Student: The target is UPF0235 protein JJ873_06270 from Maricaulis sp., possibly one domain of it: MFETGSGQLDVRVRVTPKSAADSVEGLHVGADGKSALALRVRALPDKGKANKAVIALFADWARCAKRDIDVVRGATARIKTLRVSGSADQLTRIRQQLEALTHER

The starting binder is a 126-residue nanobody: QVQLQESGGGLVQAGGSLRLSCAASGNTSGIVLTGWYRQAPGKERELVASITRRGSTNYADSVKGRFTISRDNAKNTVYLQMNSLKPEDTAVYYCAAISRNELSRRRAGFDFFRYWGQGTQVTVSS

Computed backbone of the complex, before any changes:
């Protein structure tokens, strides 16, 4: 679902556009066994609008600045990679928040 | 609904130790993330430490090596062991928590943590 770099965190998201609300929907596990953060956005599937809505939703959920989030993979795809820049403390907090969504066994 | 109650605050000399407790009651089975925040006079509230249900921990740089967060699942209680206390650790300490459902079904614009305690004062004298 996510990978850590120096000063950055890459997050895999699965986006459903044209929804009734902008909301975080938990984890989605794809056919390849890889998980992604499931997001719903009201924005239409039109490229820039959906990506802007995804950045805004994730920023609100993660409590970070929109300017620190880039779509680095999958700009025109349902599965996207968001790159979050920030301090080590901020990124660790966000990583922990993502880990809290994982299913307990 | 979940209620959080902090305890263990007080007055202590610099270099001393305190253990804070955050007891959760109510519908606690869904809580997946619990954190300690603190707010000193005139400053913004800041995250001190957090712990997941599975035991994963996170600390602010200012407390690493001095503070330890832990949990006792049987008592539905999260602890913050504070060692080597400094005057700058003086603050009201708040416990906060969120359930998996609240974390995974969040609409934009809502506060991240759903449940908060009343706060407990920690005062570290020189």

Where is the site?

Tutor: It spans the target's Asp22 to Gly26, a patch including Asp60, Trp61 and Arg63, and the mostly helical stretch from Thr92 to Glu104. Numbering is sequential along each chain, not an antibody scheme. All structures and binding outcomes here are computed, and none has been measured. Each variant is built on the best design so far, the reference, and compared with it.

Student: The starting binder has no reliable pose, so no contacts to go on. Is predicted binding lost with alanine 108 to proline and phenylalanine 112 to glutamine, both in CDR3?

Tutor: No, it's gained, and both edits are kept. A pose emerges, with Gln112 packing against and hydrogen-bonding to the target's Gln97, while Pro108 grazes its Asp22, Leu57 and Asp60. An amide may suit that polar neighbour better than a ring, but neither edit is isolated.

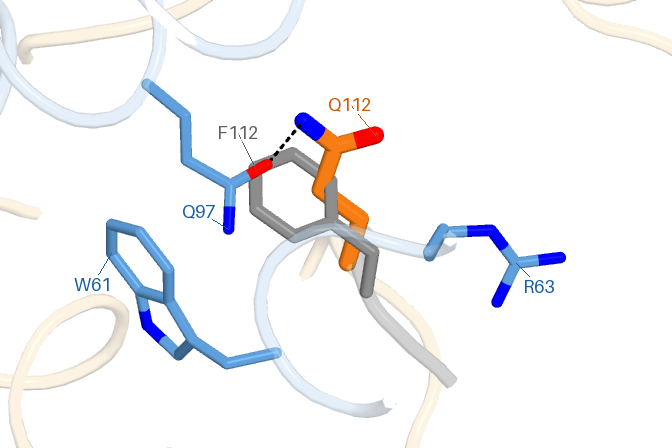
Phenylalanine 112 to glutamine, with the old side chain gray, the new one orange and the target's Trp61, Arg63 and Gln97 blue. Throughout, dashed lines are the polar contacts of just the one model drawn; only those that persist from model to model count as bonds in the text.

Student: In CDR3, Leu103 lies against the target's Gln97 and Leu101, Arg106 rests on its Trp61, and both hydrogen-bond with that tryptophan. How do leucine 103 to phenylalanine and arginine 106 to tyrosine affect recognition?

Tutor: Predicted recognition suffers badly, so the reference stands. No dependable pose remains, perhaps because one or both rings are too bulky here.

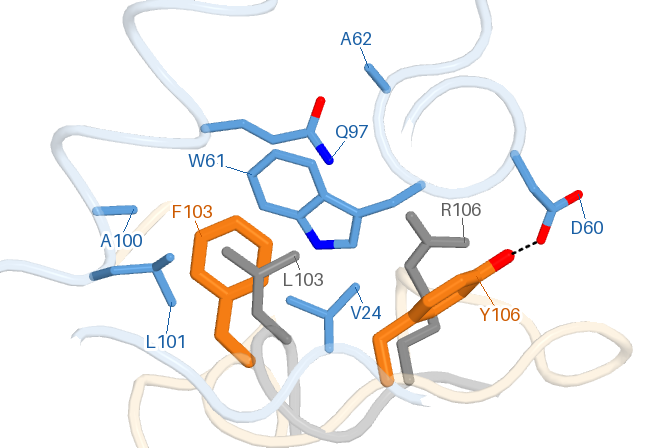
Leucine 103 to phenylalanine and arginine 106 to tyrosine, near the target's Trp61, Gln97 and Leu101.

Student: Val32 in CDR1 sits against the target's Ala100. Does the valine 32 to leucine variant bind more tightly or more loosely?

Tutor: More loosely, by prediction, and it is dropped. The binder can no longer be placed with confidence, suggesting little room for an extra carbon.

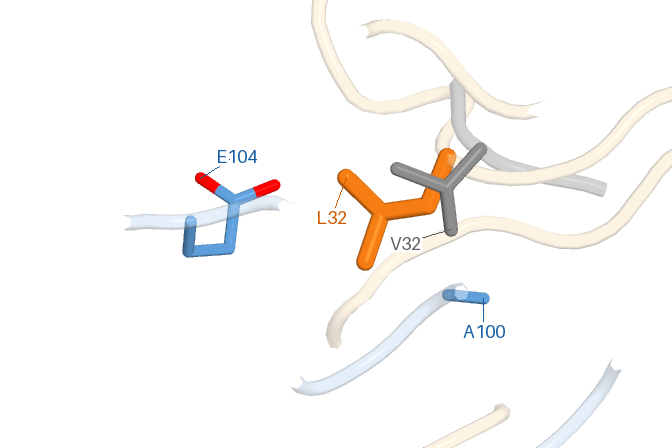
Valine 32 to leucine, beside the target's Ala100 and Glu104.

Student: Pro108 only brushes the target around Asp60. Assume proline 108 to glycine is introduced. Is binding predicted to drop?

Tutor: No, it's predicted to rise, giving a new reference. The Gly108 backbone hydrogen-bonds to the target's Asp60, plausibly because glycine has the flexibility and backbone NH that proline lacks. The gain comes despite lost contacts, including a salt bridge from the binder's Arg105 to the target's Glu25.

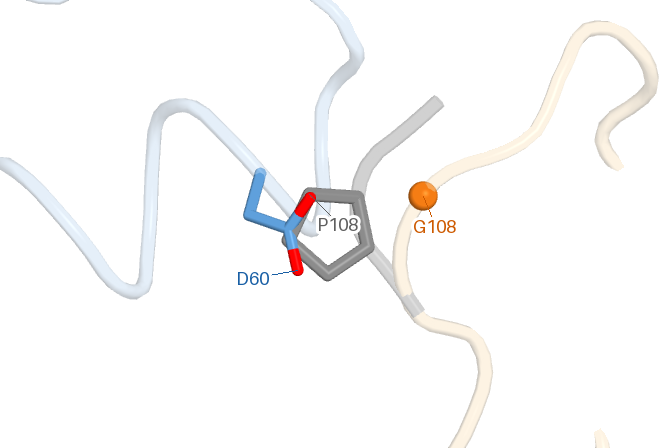
Proline 108 to glycine by the target's Asp60, with the old binder laid onto the new pose.

Student: Asn58 in CDR2 skims the target's Thr92 and Gln96. Arg100 in CDR3 hydrogen-bonds to the target's Glu25 backbone and His103, also packing against that histidine. Is binding lost with asparagine 58 to aspartate and arginine 100 to glycine?

Tutor: Yes, predicted binding declines, and neither is kept. Asp58 meets the target's Thr92 and forms a salt bridge with its Arg95, but Gly100 makes only faint contact. Losing the arginine's bonds probably outweighs the new charge pair.

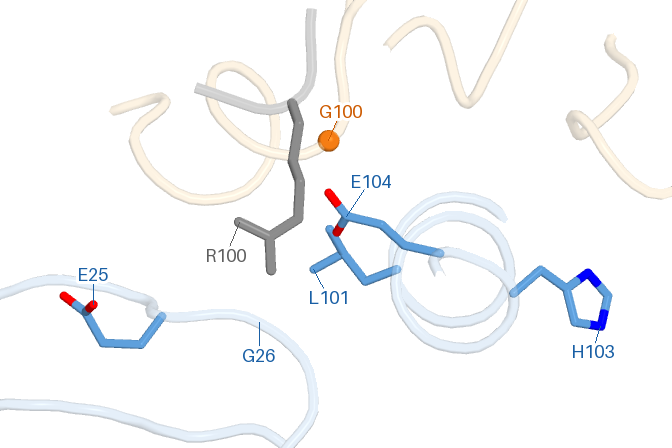
Arginine 100 to glycine, near the target's Glu25, Leu101, His103 and Glu104.

Student: Gly108 bonds to the target's Asp60, and Gly109 just reaches its Arg63. What do glycine 108 to leucine and glycine 109 to lysine do to recognition?

Tutor: Modelled recognition suffers greatly, and both glycines stay. There is no trustworthy pose. This part of CDR3 may need a backbone shape or close approach that large side chains prevent.

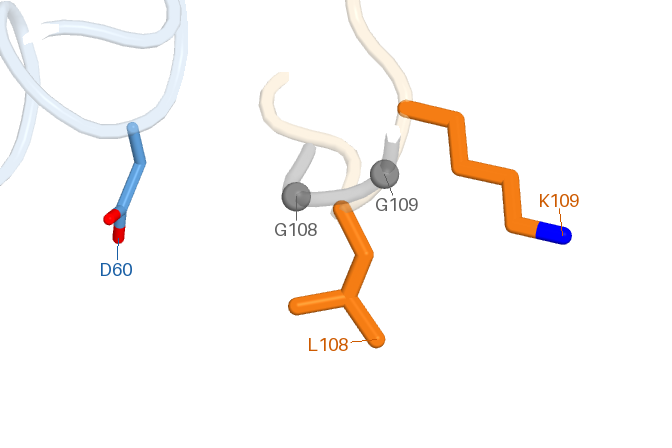
Glycine 108 to leucine and glycine 109 to lysine, by the target's Asp60.

Student: In CDR2, Ser50 grazes the target's Gln96 and Ser56 has no steady partner. In CDR3, Ser104 brushes the target's Val24, Trp61 and Leu101, and the Phe110 backbone bonds to its Arg63. Is binding tighter or looser with serine 50 to glutamate, serine 56 to threonine, serine 104 to asparagine and phenylalanine 110 to valine?

Tutor: Far looser in the prediction, so all four are discarded. Without a reliable pose, there are no contacts to show which edit is responsible.

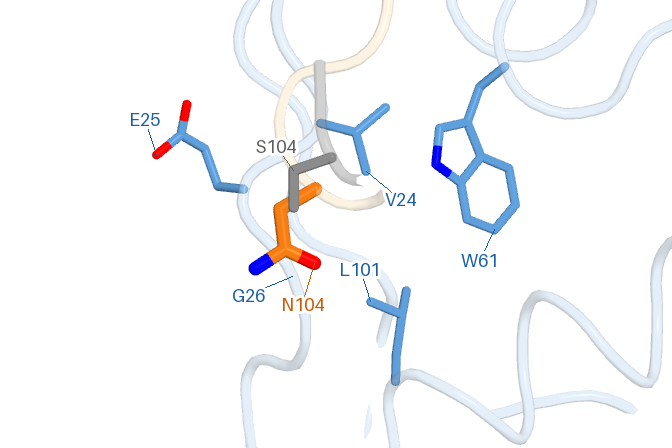
Serine 104 to asparagine, near the target's Val24, Trp61 and Leu101.

Student: Arg54 in CDR2 hardly reaches the target's Glu104. Arg106 bonds to the target's Trp61 backbone and lies against its Arg63. Assuming arginine 54 to glycine and arginine 106 to leucine, is binding predicted to drop?

Tutor: No, it's predicted to rise, and both carry forward. Gly54 skims the target's His103, and Leu106 its Asp60, Trp61, Arg63 and Gln97. The binder's Gly108 adds a bond to the backbone of that Asp60. Removing a positive charge beside Arg63 may relieve repulsion, though either edit could contribute.

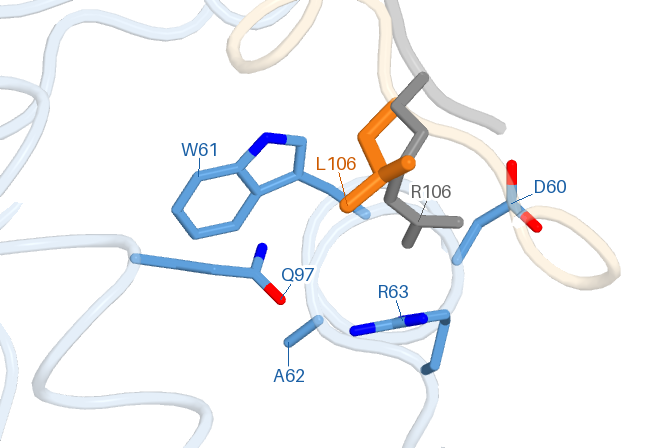
Arginine 106 to leucine, among the target's Asp60, Trp61, Arg63 and Gln97.

Student: Val32 still rests on the target's Ala100. Is binding lost with valine 32 to methionine?

Tutor: Yes, computed binding declines steeply, and valine stays. The pose again becomes uncertain. Even a flexible side chain seems too long here.

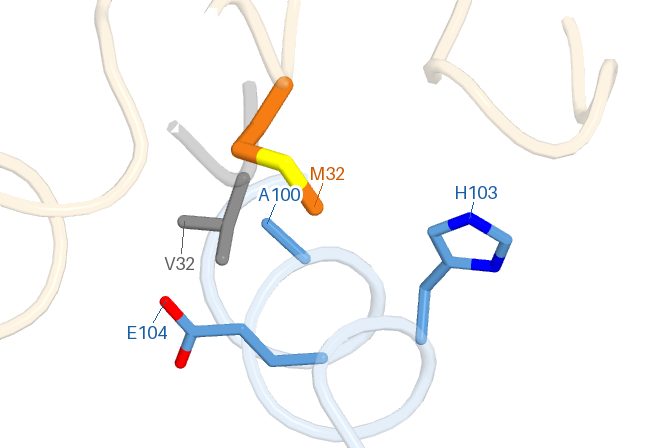
Valine 32 to methionine, beside the target's Ala100, His103 and Glu104.

Student: Ser104 still makes only light contact with the target's Val24, Trp61 and Leu101. How does serine 104 to leucine affect recognition?

Tutor: Predicted recognition improves greatly, making this the reference. Leu104 packs against the target's Val24, Glu25 and Leu101, probably covering a largely nonpolar patch that serine is too small and polar to fill. Here a single edit earns the credit.

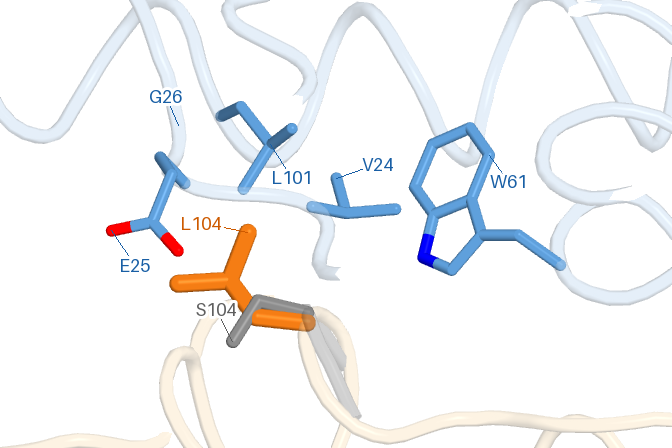
Serine 104 to leucine, with the target's Val24, Glu25 and Leu101.

Student: Ser56 now hydrogen-bonds to the target's Gln96 and Glu99, and Phe110 grazes its Arg63. Asn101 and Arg114 in CDR3 have no steady partners. Is binding tighter or looser with serine 56 to tryptophan, asparagine 101 to arginine, phenylalanine 110 to aspartate and arginine 114 to lysine?

Tutor: It's predicted to be tighter, and all four are kept. Trp56 spreads over the target's Arg95, Gln96 and Glu99, hydrogen-bonding to the last. The Asp110 backbone bonds to the target's Arg63, and the binder's Arg107 gains a salt bridge with the target's Asp60. Arg101 and Lys114 find no lasting contact. The broad indole lying on the helix is a plausible contributor, but its share is unknown.

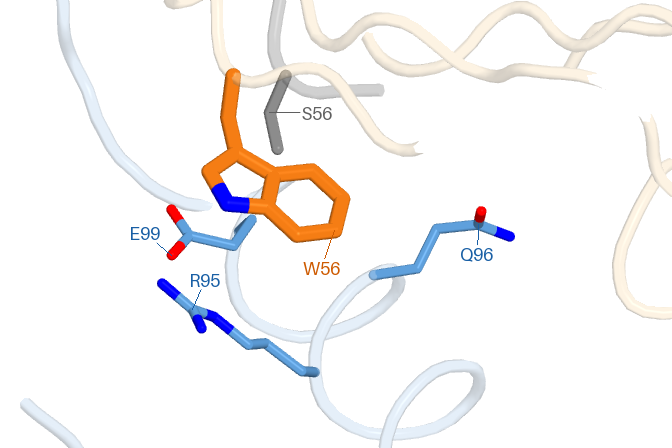
Serine 56 to tryptophan, by the target's Arg95, Gln96 and Glu99.

Student: Suppose valine 32 to tyrosine is introduced, at that same contact with the target's Ala100. Is binding predicted to drop?

Tutor: Yes, it's predicted to drop sharply, so the reference holds. Tyr32 packs against the target's Ala100 and His103, but the binder's Thr52 loses the target's Glu99 and Ala100, and Trp56 loses its hold on Arg95. The ring may push CDR2 off the helix, consistent with all three larger replacements faring worse than valine.

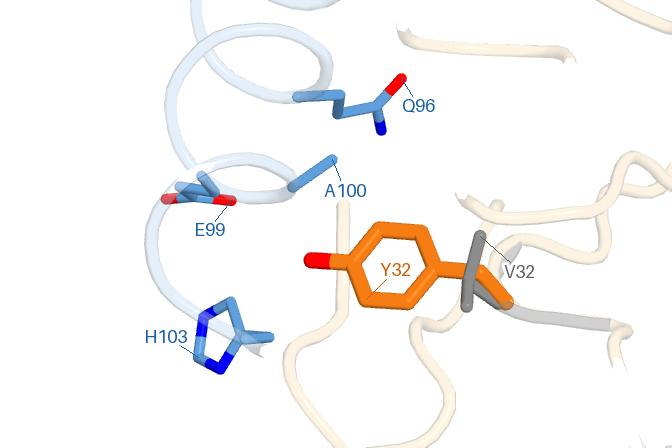
Valine 32 to tyrosine near the target's Glu99, Ala100 and His103, with the old binder laid onto the new pose.

Student: Gly54 skims the target's Thr102 and Glu104, and Leu106 its Asp60, Trp61 and Gln97. What happens to recognition with glycine 54 to arginine and leucine 106 to glycine?

Tutor: It suffers severely in the model, and neither edit survives. Arg54 gains a salt bridge with the target's Glu99 and rests on its Thr102, while Gly106 just brushes its Trp61. The binder's Gly108 loses its bonds to the target's Asp60, so a side chain at 106 may help hold CDR3 in shape.

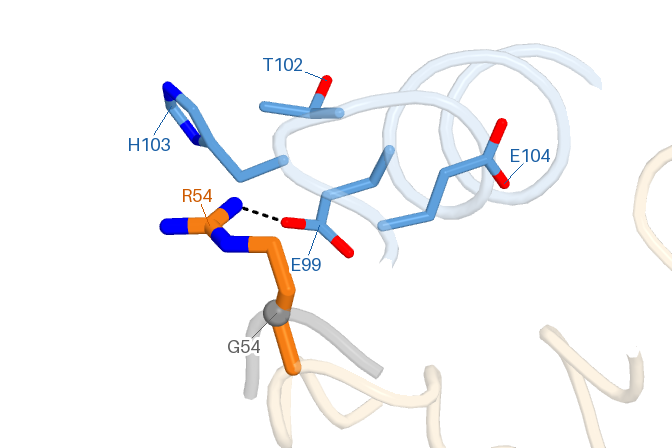
Glycine 54 to arginine, near the target's Glu99, Thr102 and Glu104.

Student: Starting from those same light contacts of Leu106, does the leucine 106 to methionine variant bind more tightly or more loosely?

Tutor: Neither; it's expected to bind about as well, and leucine stays. Met106 leans on the target's Arg63, and the binder's Gln112 bonds to that arginine instead of the target's Arg93, Gln96 and Gln97. Gains and losses may roughly cancel.

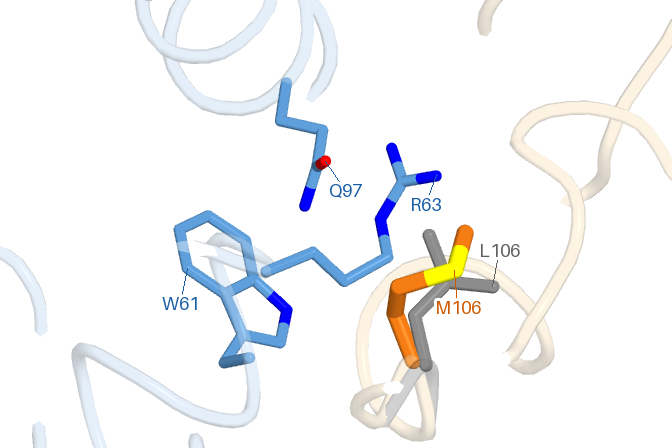
Leucine 106 to methionine, with the target's Trp61, Arg63 and Gln97.

Student: Leu33 in CDR1 packs against the target's Gln96, to which Ser50 hydrogen-bonds. Arg100 now only grazes the target's Glu25, Gly26 and Leu101, and Leu104 fills its patch. Is binding lost with leucine 33 to tyrosine, serine 50 to tyrosine, arginine 100 to glutamate and leucine 104 to isoleucine?

Tutor: Yes, predicted binding declines heavily, and the reference is unchanged. Tyr33 bonds to the target's Gln97 backbone and Tyr50 to its Gln96, while Glu100 hardly makes contact. Ile104 gains a backbone bond to the target's Trp61 but no longer covers its Glu25, and the binder's Arg107 loses its salt bridge. Crowding by the rings or negative charge near Glu25 could be responsible.

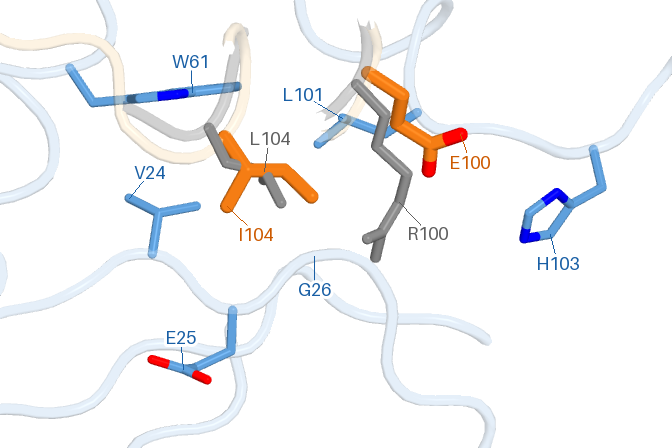
Leucine 104 to isoleucine and arginine 100 to glutamate, near the target's Val24, Glu25, Trp61 and Leu101.

Student: Arg107 in CDR3 packs against the target's Asp60 and pairs with its charge. Assuming arginine 107 to asparagine, is binding predicted to drop?

Tutor: Yes, it's predicted to drop, and arginine stays. Asn107 only brushes the target's Asp60 and Arg63, and the binder's Trp56 loses some packing on the helix. The likely cost is the salt bridge, which a short, neutral amide cannot replace.

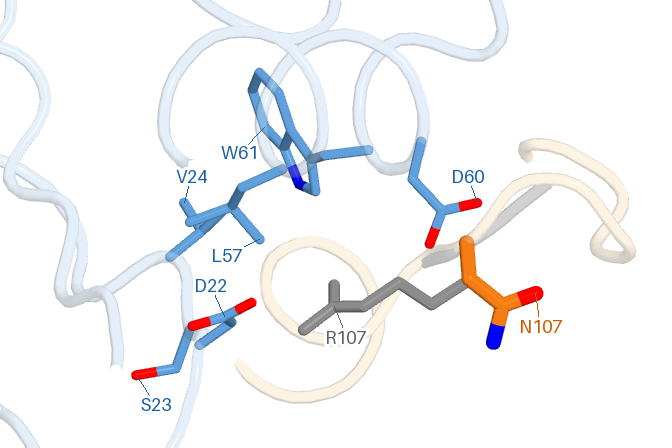
Arginine 107 to asparagine, near the target's Asp22, Leu57 and Asp60.

Student: Which design is best overall?

Tutor: The current reference, which has a confident modelled interface and is predicted to bind far better than the start. It carries Gly54, Trp56, Arg101, Leu104, Leu106, Gly108, Asp110, Gln112 and Lys114: QVQLQESGGGLVQAGGSLRLSCAASGNTSGIVLTGWYRQAPGKERELVASITRGGWTNYADSVKGRFTISRDNAKNTVYLQMNSLKPEDTAVYYCAAISRRELLRLRGGDDQFKYWGQGTQVTVSS

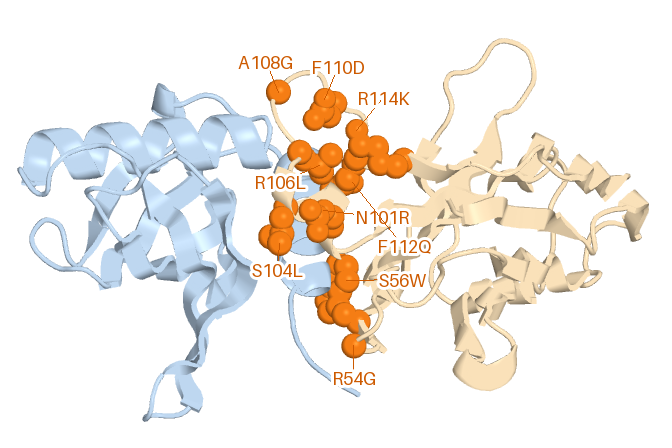
The final complex, with the target pale blue, the binder pale orange and side chains that differ from the start as orange spheres.

Student: What does this target want from a binder?

Tutor: The predictions favor closely fitted aliphatic side chains: Leu104 on the target's Val24 and Leu101, Leu103 on its Gln97, Ala100 and Leu101, and little Val32 on its Ala100. Along that helix, the favored binder packs with Leu33, Thr52 and a broad Trp56, and hydrogen-bonds through Ser50 and Gln112. At the target's Asp60, the predictions favor a positive Arg107 and a flexible Gly108, with either leucine or methionine at binder position 106.

They disfavor enlarging Val32 or giving up Arg107's salt bridge. Less certainly, since the edits come in combination, they argue against rings at binder positions 103 and 106, bulk at 108 and 109, and glycine at 100 or 106. A new salt bridge is no guarantee of better predicted binding when existing contacts are lost along the way.